User: How does this starting nanobody sit on its target, a DsrE/DsrF/TusD sulfur relay family protein from Undibacterium umbellatum?

Target: MNALFILNAAPYGSELTYNGLRLAAALAKRQHNHVRVYLMGDAVNTANAHQKQLANHANLLPLLQELMGDVSGQVAACGSCMDVRGLQAEDMLGGIHRGTLEELADWSEWADKFMVF

Nanobody: QVQLQESGGGLVQAGGSLRLSCAASGHTKSLAAMGWFRQAPGKEREFVGAISRYTGTTSYADSVKDRFTISRDNAKNTVYLEMNNLKPEDTAVYYCAAFRGNKPEDTDDDDQIYWGQGTQVTVSS

Co-folded model of the target and the binder:
């Protein structure tokens, strides 16, 4: 089953992106499941490689890293969303690429199911 | 709906080099990665390596790490395998693969992997 996760919510102050990533990781562990994650809006901040782990605070970066475990890893960040937030490619976790709306449309056609958080 | 055309196989002496090419055509826009498998006589098909179409990130089997290099030309939908310091144990049919999924080791998922016809590589001592 091909699943697309479109994540919009900020990584902190809301549980939406966290819960989206948890479900994506759980689905990706099942045989014959293939998962892609597209980060939009404030969710692009989830992929900032400069995040620091604070005591007693969640860091969602390990969940993203789990989803990018192979060469077919499929986490993209909306390029215009990065631009308006001052995020450049070198600020992002390795293995995440700058995505376009055309790519999101291609991924939406690839998906058997997609979910928006 | 994706067609793969391989080229560049042949006979080479041990210690030599060979470059394989694989061109993809058809519905290529949703492919996540391309790569190579090989099958020696009497053995199962094994993963050689792959490259992400999005990031250029590569992965290799331990047995070929440091000797083989995968590269890509996204404009031509083509992947290359540069094989150096070839050994007799590298003798196999080499298959190009194109992946819709993110699990290149899961070869039983037929709708997620497209296969080329294979090209013979023979390394003589």
């Amino acid at each position: 089953m091909n699943a697309l996760f479109i994540l919009n919510a900020a990584p902190y102050g809301s549980e939406l992106t966290y819960n989206g990533l948890r479900l994506a990781a759980a689905l990706a562990k099942r045989q014959h499941n293939h998962v892609r994650v597209y980060l939009m809006g404030d969710a692009v901040n989830t992929a900032n490689a400069h995040q620091k782990q604070l005591a007693n605070h969640a860091n969602l970066l390990p969940l993203l890293q789990e989803l990018m475990g192979d060469v077919s890893g499929q986490v993209a960040a909306c390029g215009s969303c990065m631009d308006v937030r001052g995020l450049q490619a070198e600020d992002m976790l390795g293995g995440i690429h700058r995505g376009t709306l055309e790519e999101l449309a291609d991924w939406s056609e690839w998906a058997d199911k997609f979910m928006v958080f | 709906q994706v067609q793969l055309q391989e080229s560049g196989g042949g006979l080479v002496q041990a210690g030599g080099s060979l470059r394989l090419s694989c061109a993809a055509s058809g519905h290529t826009k949703s492919l996540a990665a391309m790569g190579w498998f090989r099958q020696a006589p009497g053995k199962e098909r094994e993963f050689v390596g792959a490259i992400s179409r999005y990031t250029g990130t590569t992965s290799y089997a331990d047995s070929v790490k440091d000797r083989f290099t995968i590269s890509r030309d996204n404009a031509k939908n083509t992947v290359y395998l540069e094989m150096n310091n070839l050994k007799p144990e590298d003798t196999a049919v080499y298959y190009c693969a194109a992946f819709r999924g993110n699990k290149p080791e899961d070869t039983d998922d037929d709708d997620q992997i497209y296969w080329g016809q294979g090209t013979q590589v023979t390394v003589s001592s």

Advisor: In the binder's CDR1, Ser30 lies against target Trp110 and hydrogen-bonds through its backbone to Arg36. In CDR2, Tyr54 rests on target His97, Glu103 and Trp107. CDR3 reaches target His32, His34, Ser72 and Gln74. Numbering is sequential along each chain. All structures and binding outcomes here are computed predictions, not measurements.

User: Does Lys29→Gly improve or worsen binding?

Advisor: It improves predicted binding and becomes the incumbent, the design to build on. Either residue only grazes target Asp106, and the binder's own Asp106 loses a hydrogen bond to target His32, so the contacts don't explain the gain.

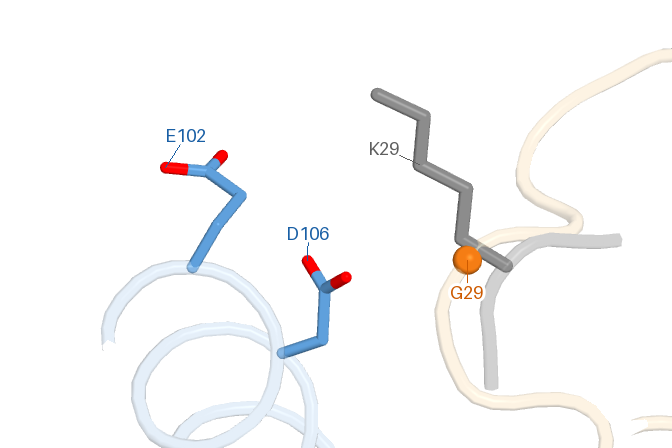
Lys29→Gly near target Glu102 and Asp106, with the old side chain gray, the new orange and target residues blue. The close-ups each come from a single predicted structure, whose polar contacts are dashed; the description keeps to bonds found in a majority of the models.

User: Gain, loss or no change from Leu31→Ile, Ala33→Pro and Tyr54→Asp?

Advisor: A large predicted loss, with no reliable placement. Leu31 and Ala33 hardly meet the target, but Tyr54 covers a broad patch and hydrogen-bonds to target Trp107. Aspartate would remove that ring and bring negative charge near target Glu103, though proline could also distort CDR1.

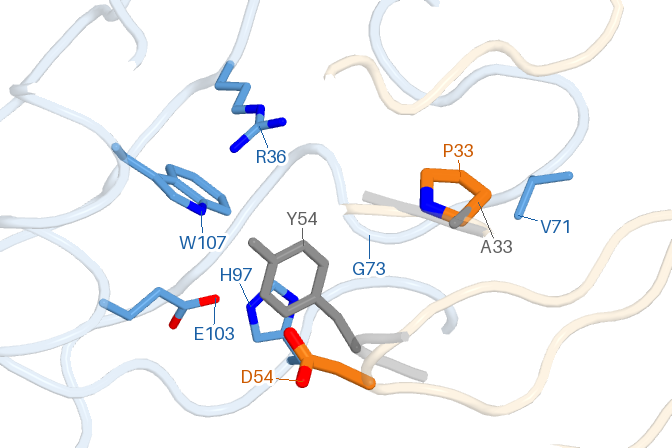
Tyr54→Asp and Ala33→Pro overlaid on the earlier pose, near target Val71, Glu103 and Trp107.

User: Do Gly29→Pro, Ala50→Pro, Thr55→Val and Gly101→Met favour or disfavour binding?

Advisor: They strongly disfavour predicted binding, leaving the pose uncertain. Valine cannot keep Thr55's hydrogen bond to target Ser72. The other positions make little contact, but two prolines may strain the backbone.

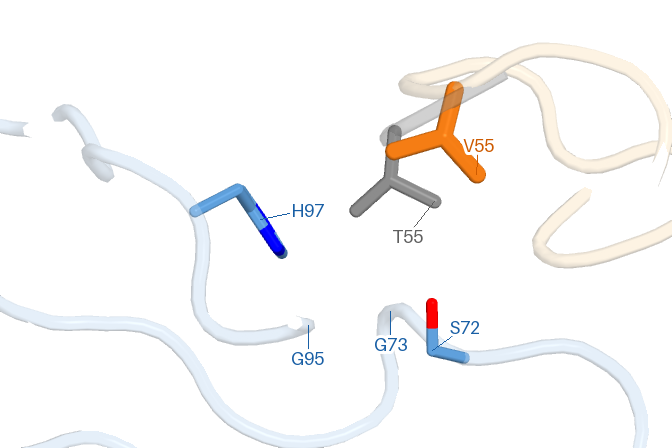
Thr55→Val overlaid on the earlier pose, near target Ser72 and Gly95.

User: Is the variant with Tyr54→Trp, Arg100→Asn, Asp108→Gly and Asp109→Ser an improvement over the incumbent?

Advisor: No, it's a predicted step backward. Trp54 still covers tyrosine's patch, hydrogen-bonding to target Glu103 instead of Trp107, and Asn100 keeps arginine's backbone bonds. Gly108 gives up little. However, Ser109 loses aspartate's hydrogen bond to target His34, and binder Lys103 loses much of its hold, so a looser CDR3 may be responsible.

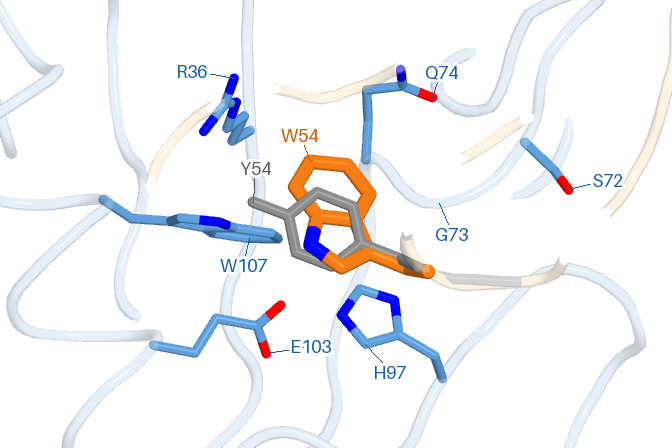
Tyr54→Trp among target Arg36, His97, Glu103 and Trp107.

User: Say what Ser30→Ile, Ser52→Asn, Thr55→Ile and Asn102→Phe do to the interaction.

Advisor: They tighten the modelled interaction, and all four carry forward. Ile30 and Asn52 preserve their predecessors' contacts. Ile55 trades a hydrogen bond to target Ser72 for packing against Gly73 and Gly95, whose lack of side chains may leave room for it. Phe102 loses asparagine's contacts and merely brushes target His34. No single replacement can take the credit.

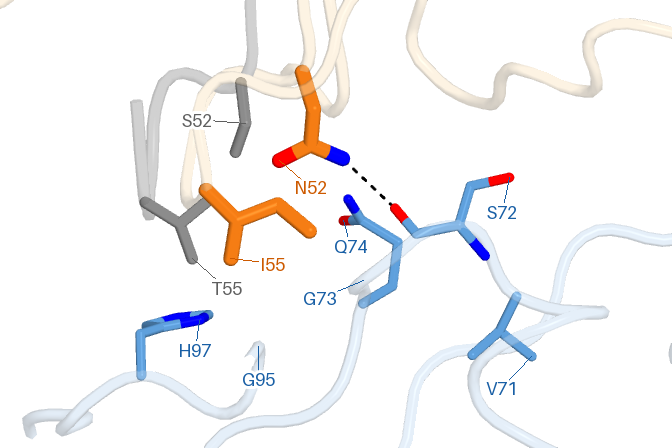
Thr55→Ile and Ser52→Asn beside target Ser72, Gly73 and Gly95.

User: Is the effect of Gly29→Phe, Leu31→Glu and Asp109→Tyr on affinity positive, negative or null?

Advisor: Strongly negative in the prediction, with no dependable pose. Tyrosine may disrupt Asp109's fit against target His32 and His34, while phenylalanine may crowd target Asp106 and Trp107. Leu31 only skims target Arg36, so its part is unclear.

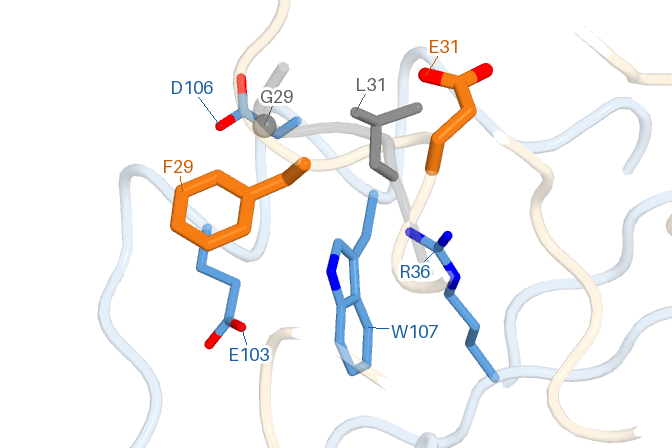
Gly29→Phe and Leu31→Glu overlaid on the earlier pose, near target Arg36, Asp106 and Trp107.

User: Do Ile30→Leu, Leu31→Gly and Asp109→Asn improve or worsen binding?

Advisor: They greatly worsen predicted binding, and the binder cannot be placed reliably. Leucine might fit target Trp110 less well, glycine might loosen CDR1, and asparagine removes the charge beside target His32 and His34.

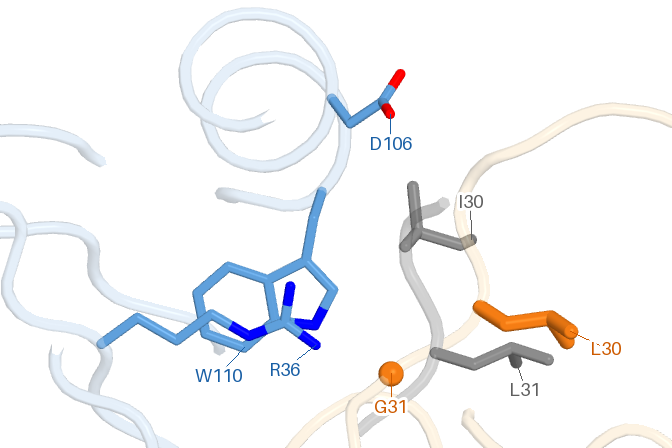
Ile30→Leu and Leu31→Gly overlaid on the earlier pose, near target Arg36 and Trp110.

User: Gain, loss or no change from Gly101→Asp, Lys103→Arg and Pro104→Phe?

Advisor: A predicted gain, making this the incumbent. Asp101 hydrogen-bonds to and rests against target His34, which glycine scarcely reaches. Arg103 exchanges lysine's bonds to the target backbone for a salt bridge with Asp70 and contact with Val71. Phe104 makes no lasting contact, but binder Phe102 now settles against target Arg36 and Gly73. Both polar pairing and ring packing may contribute.

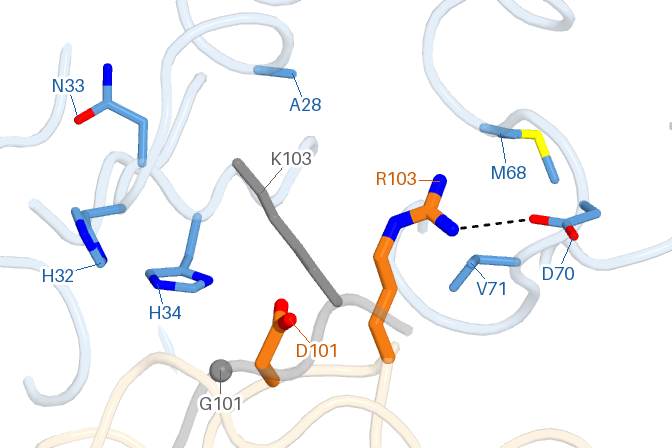
Lys103→Arg and Gly101→Asp with target His34, Asp70 and Val71.

User: Do Gly29→Leu, Ile30→Ser and Asp101→Gly favour or disfavour binding?

Advisor: They heavily disfavour computed binding, with no convincing pose. Glycine removes the side chain bonded to target His34, and serine offers target Trp110 less surface. Both occur in the starting design, however, so the changed surroundings or Leu29's bulk may matter.

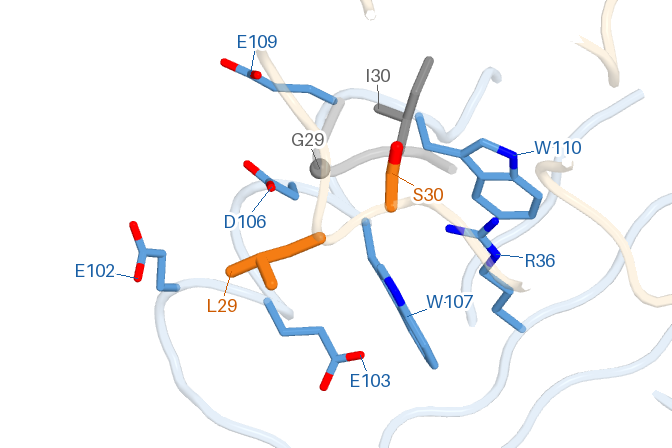
Ile30→Ser and Gly29→Leu near target Arg36, Asp106 and Trp110.

User: Is the Ala32→His variant an improvement over the incumbent?

Advisor: No, it's a large predicted step backward, and placement becomes uncertain. Alanine only grazes target Arg36, so lost contact explains little. There may simply be no room for a ring.

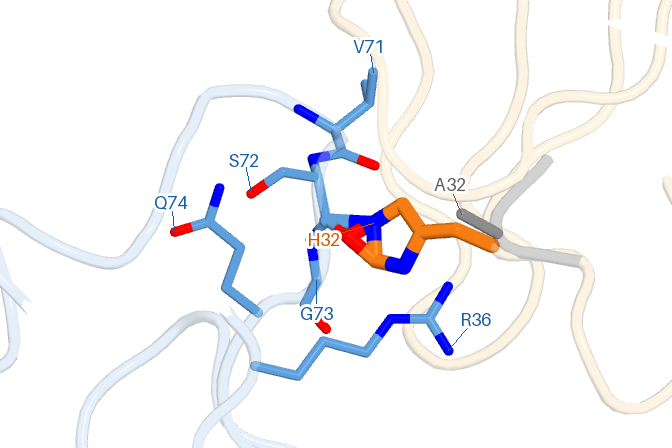
Ala32→His near target Arg36 and Ser72.

User: Say what Phe102→Asp does to the interaction.

Advisor: It sharply loosens the modelled interaction, leaving no trustworthy pose. Phe102 lies against target Arg36, Gly73 and Gln74. Although aspartate could in principle pair with arginine, this patch seems to prefer a broad, flat ring.

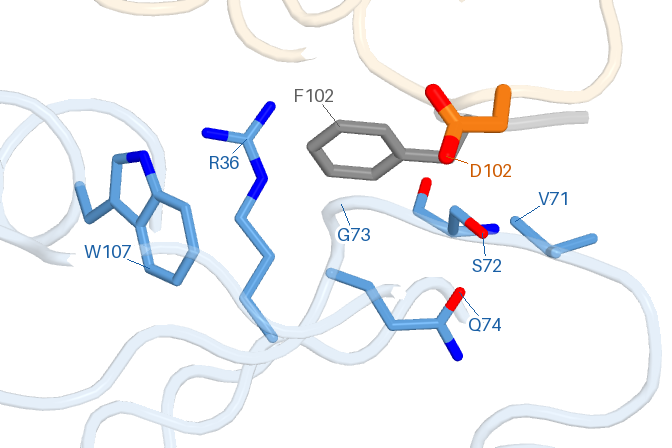
Phe102→Asp overlaid on the earlier pose, near target Arg36, Gly73 and Gln74.

User: Is the effect of Arg53→Val, Asp101→Pro and Gln112→Asn on affinity positive, negative or null?

Advisor: The predicted effect is strongly negative, with no clear docking position. Proline cannot supply Asp101's hydrogen bond to target His34, and asparagine may fall short of Gln112's partner, target Asn2. Arg53 has no stable target contact to lose.

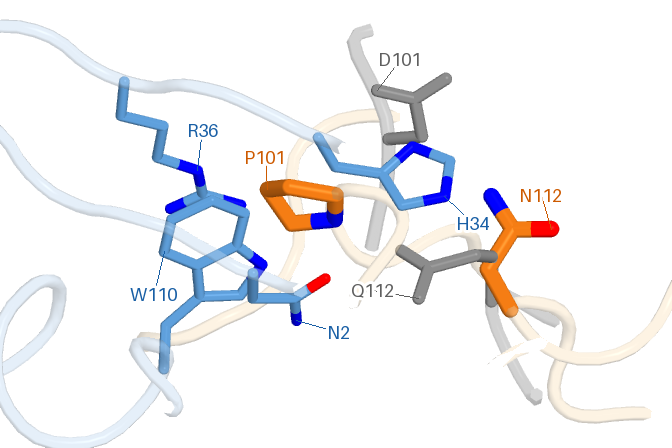
Asp101→Pro and Gln112→Asn overlaid on the earlier pose, near target Asn2 and His34.

User: Does Phe102→Asn improve or worsen binding?

Advisor: It greatly worsens predicted binding, leaving the pose unresolved. Asparagine is neutral, so ring loss explains this and the aspartate result better than charge does. It is also the starting residue, suggesting that the remodelled interface has come to depend on phenylalanine.

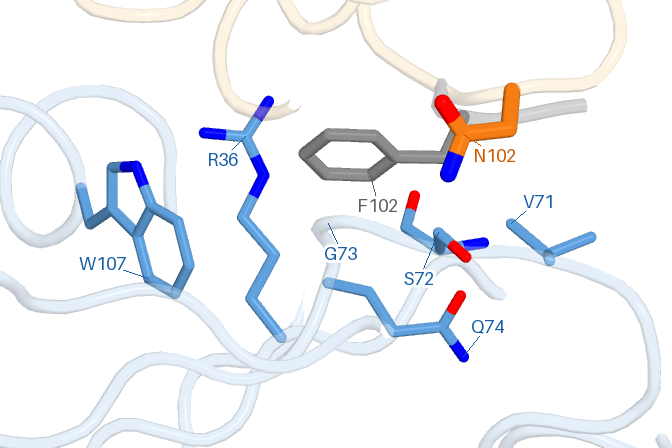
Phe102→Asn overlaid on the earlier pose, near target Arg36 and Gln74.

User: Gain, loss or no change from Ala32→Asp, Asp101→His and Phe102→Gln?

Advisor: A large computed loss, without a reliable pose. The variant removes the ring against target Arg36, changes the partner of target His34 and puts charge at the binder's possibly cramped position 32. Any of these could hurt.

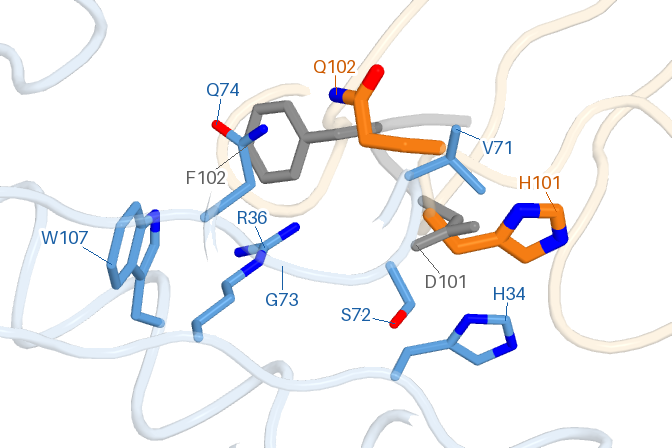
Phe102→Gln and Asp101→His near target His34, Arg36 and Gln74.

User: Do Ile30→Leu, Phe102→Leu, Asp108→Thr and Asp109→Ala favour or disfavour binding?

Advisor: They strongly disfavour predicted binding, and no clear pose emerges. Leu102 is hydrophobic but lacks a flat face for target Arg36, while Ala109 cannot keep aspartate's hydrogen bonds to target His32 and His34. The four effects cannot be separated.

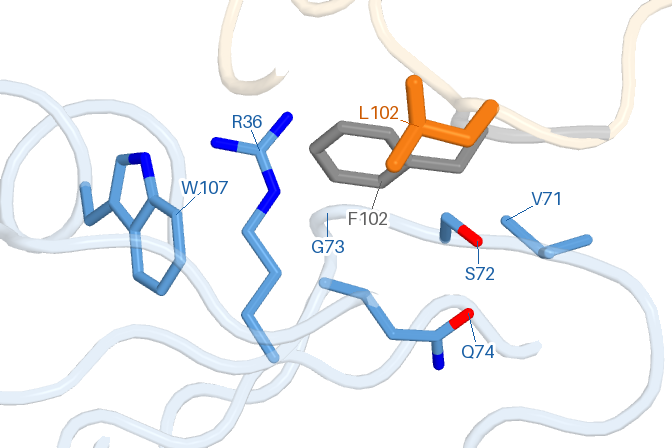
Phe102→Leu near target Arg36, Gly73 and Gln74.

User: Is the variant with Gly29→Asn, Ile55→Leu and Phe102→Thr an improvement over the incumbent?

Advisor: No, it's predicted to be far weaker, with doubtful placement. Ring loss is again a plausible cause, though leucine may also upset Ile55's fit against target Ser72, Gly95 and His97, and Asn29 adds bulk.

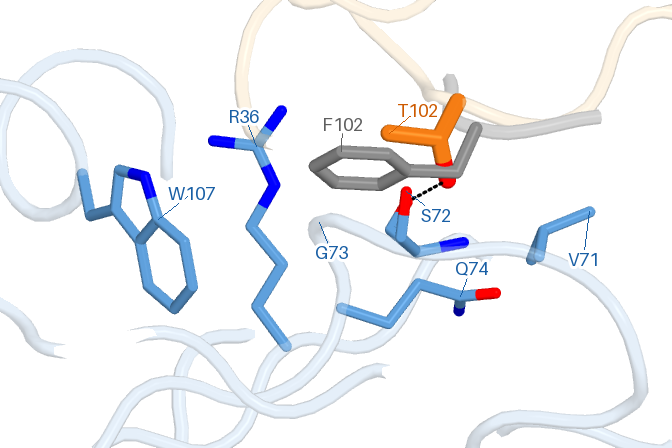
Phe102→Thr beside target Arg36, Gly73 and Gln74.

User: Which design comes out best, and what does this target want?

Advisor: The best carries Lys29→Gly, Ser30→Ile, Ser52→Asn, Thr55→Ile, Gly101→Asp, Asn102→Phe, Lys103→Arg and Pro104→Phe. It is predicted to bind far better than the start, with a confidently modelled interface.

Its sequence: QVQLQESGGGLVQAGGSLRLSCAASGHTGILAAMGWFRQAPGKEREFVGAINRYIGTTSYADSVKDRFTISRDNAKNTVYLEMNNLKPEDTAVYYCAAFRDFRFEDTDDDDQIYWGQGTQVTVSS

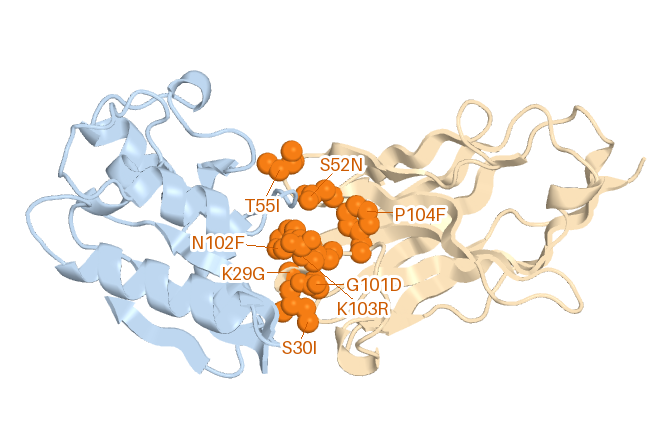
The final complex, target pale blue and binder pale orange, with side chains that differ from the start as orange spheres.

The predictions favour aromatic packing flanked by polar contacts. The clearest case is binder Phe102 against target Arg36, Gly73 and Gln74. Grouped replacements also support Tyr54 on target His97, Glu103 and Trp107, and nonpolar Ile30 and Ile55 against target Trp110 and Gly95 respectively.

Among polar residues, they favour acidic Asp101 and Asp109 around target His34, basic Arg103 opposite target Asp70, and the amides Asn52 and Gln112 bonding to target Ser72 and Asn2. Binder position 100 holds target Arg36 and Trp110 mainly through its backbone.

The predictions also favour keeping binder positions 29 and 32 small. They argue against small polar residues at 102 and, less certainly, against removing the interface aspartates or adding prolines to the binding loops.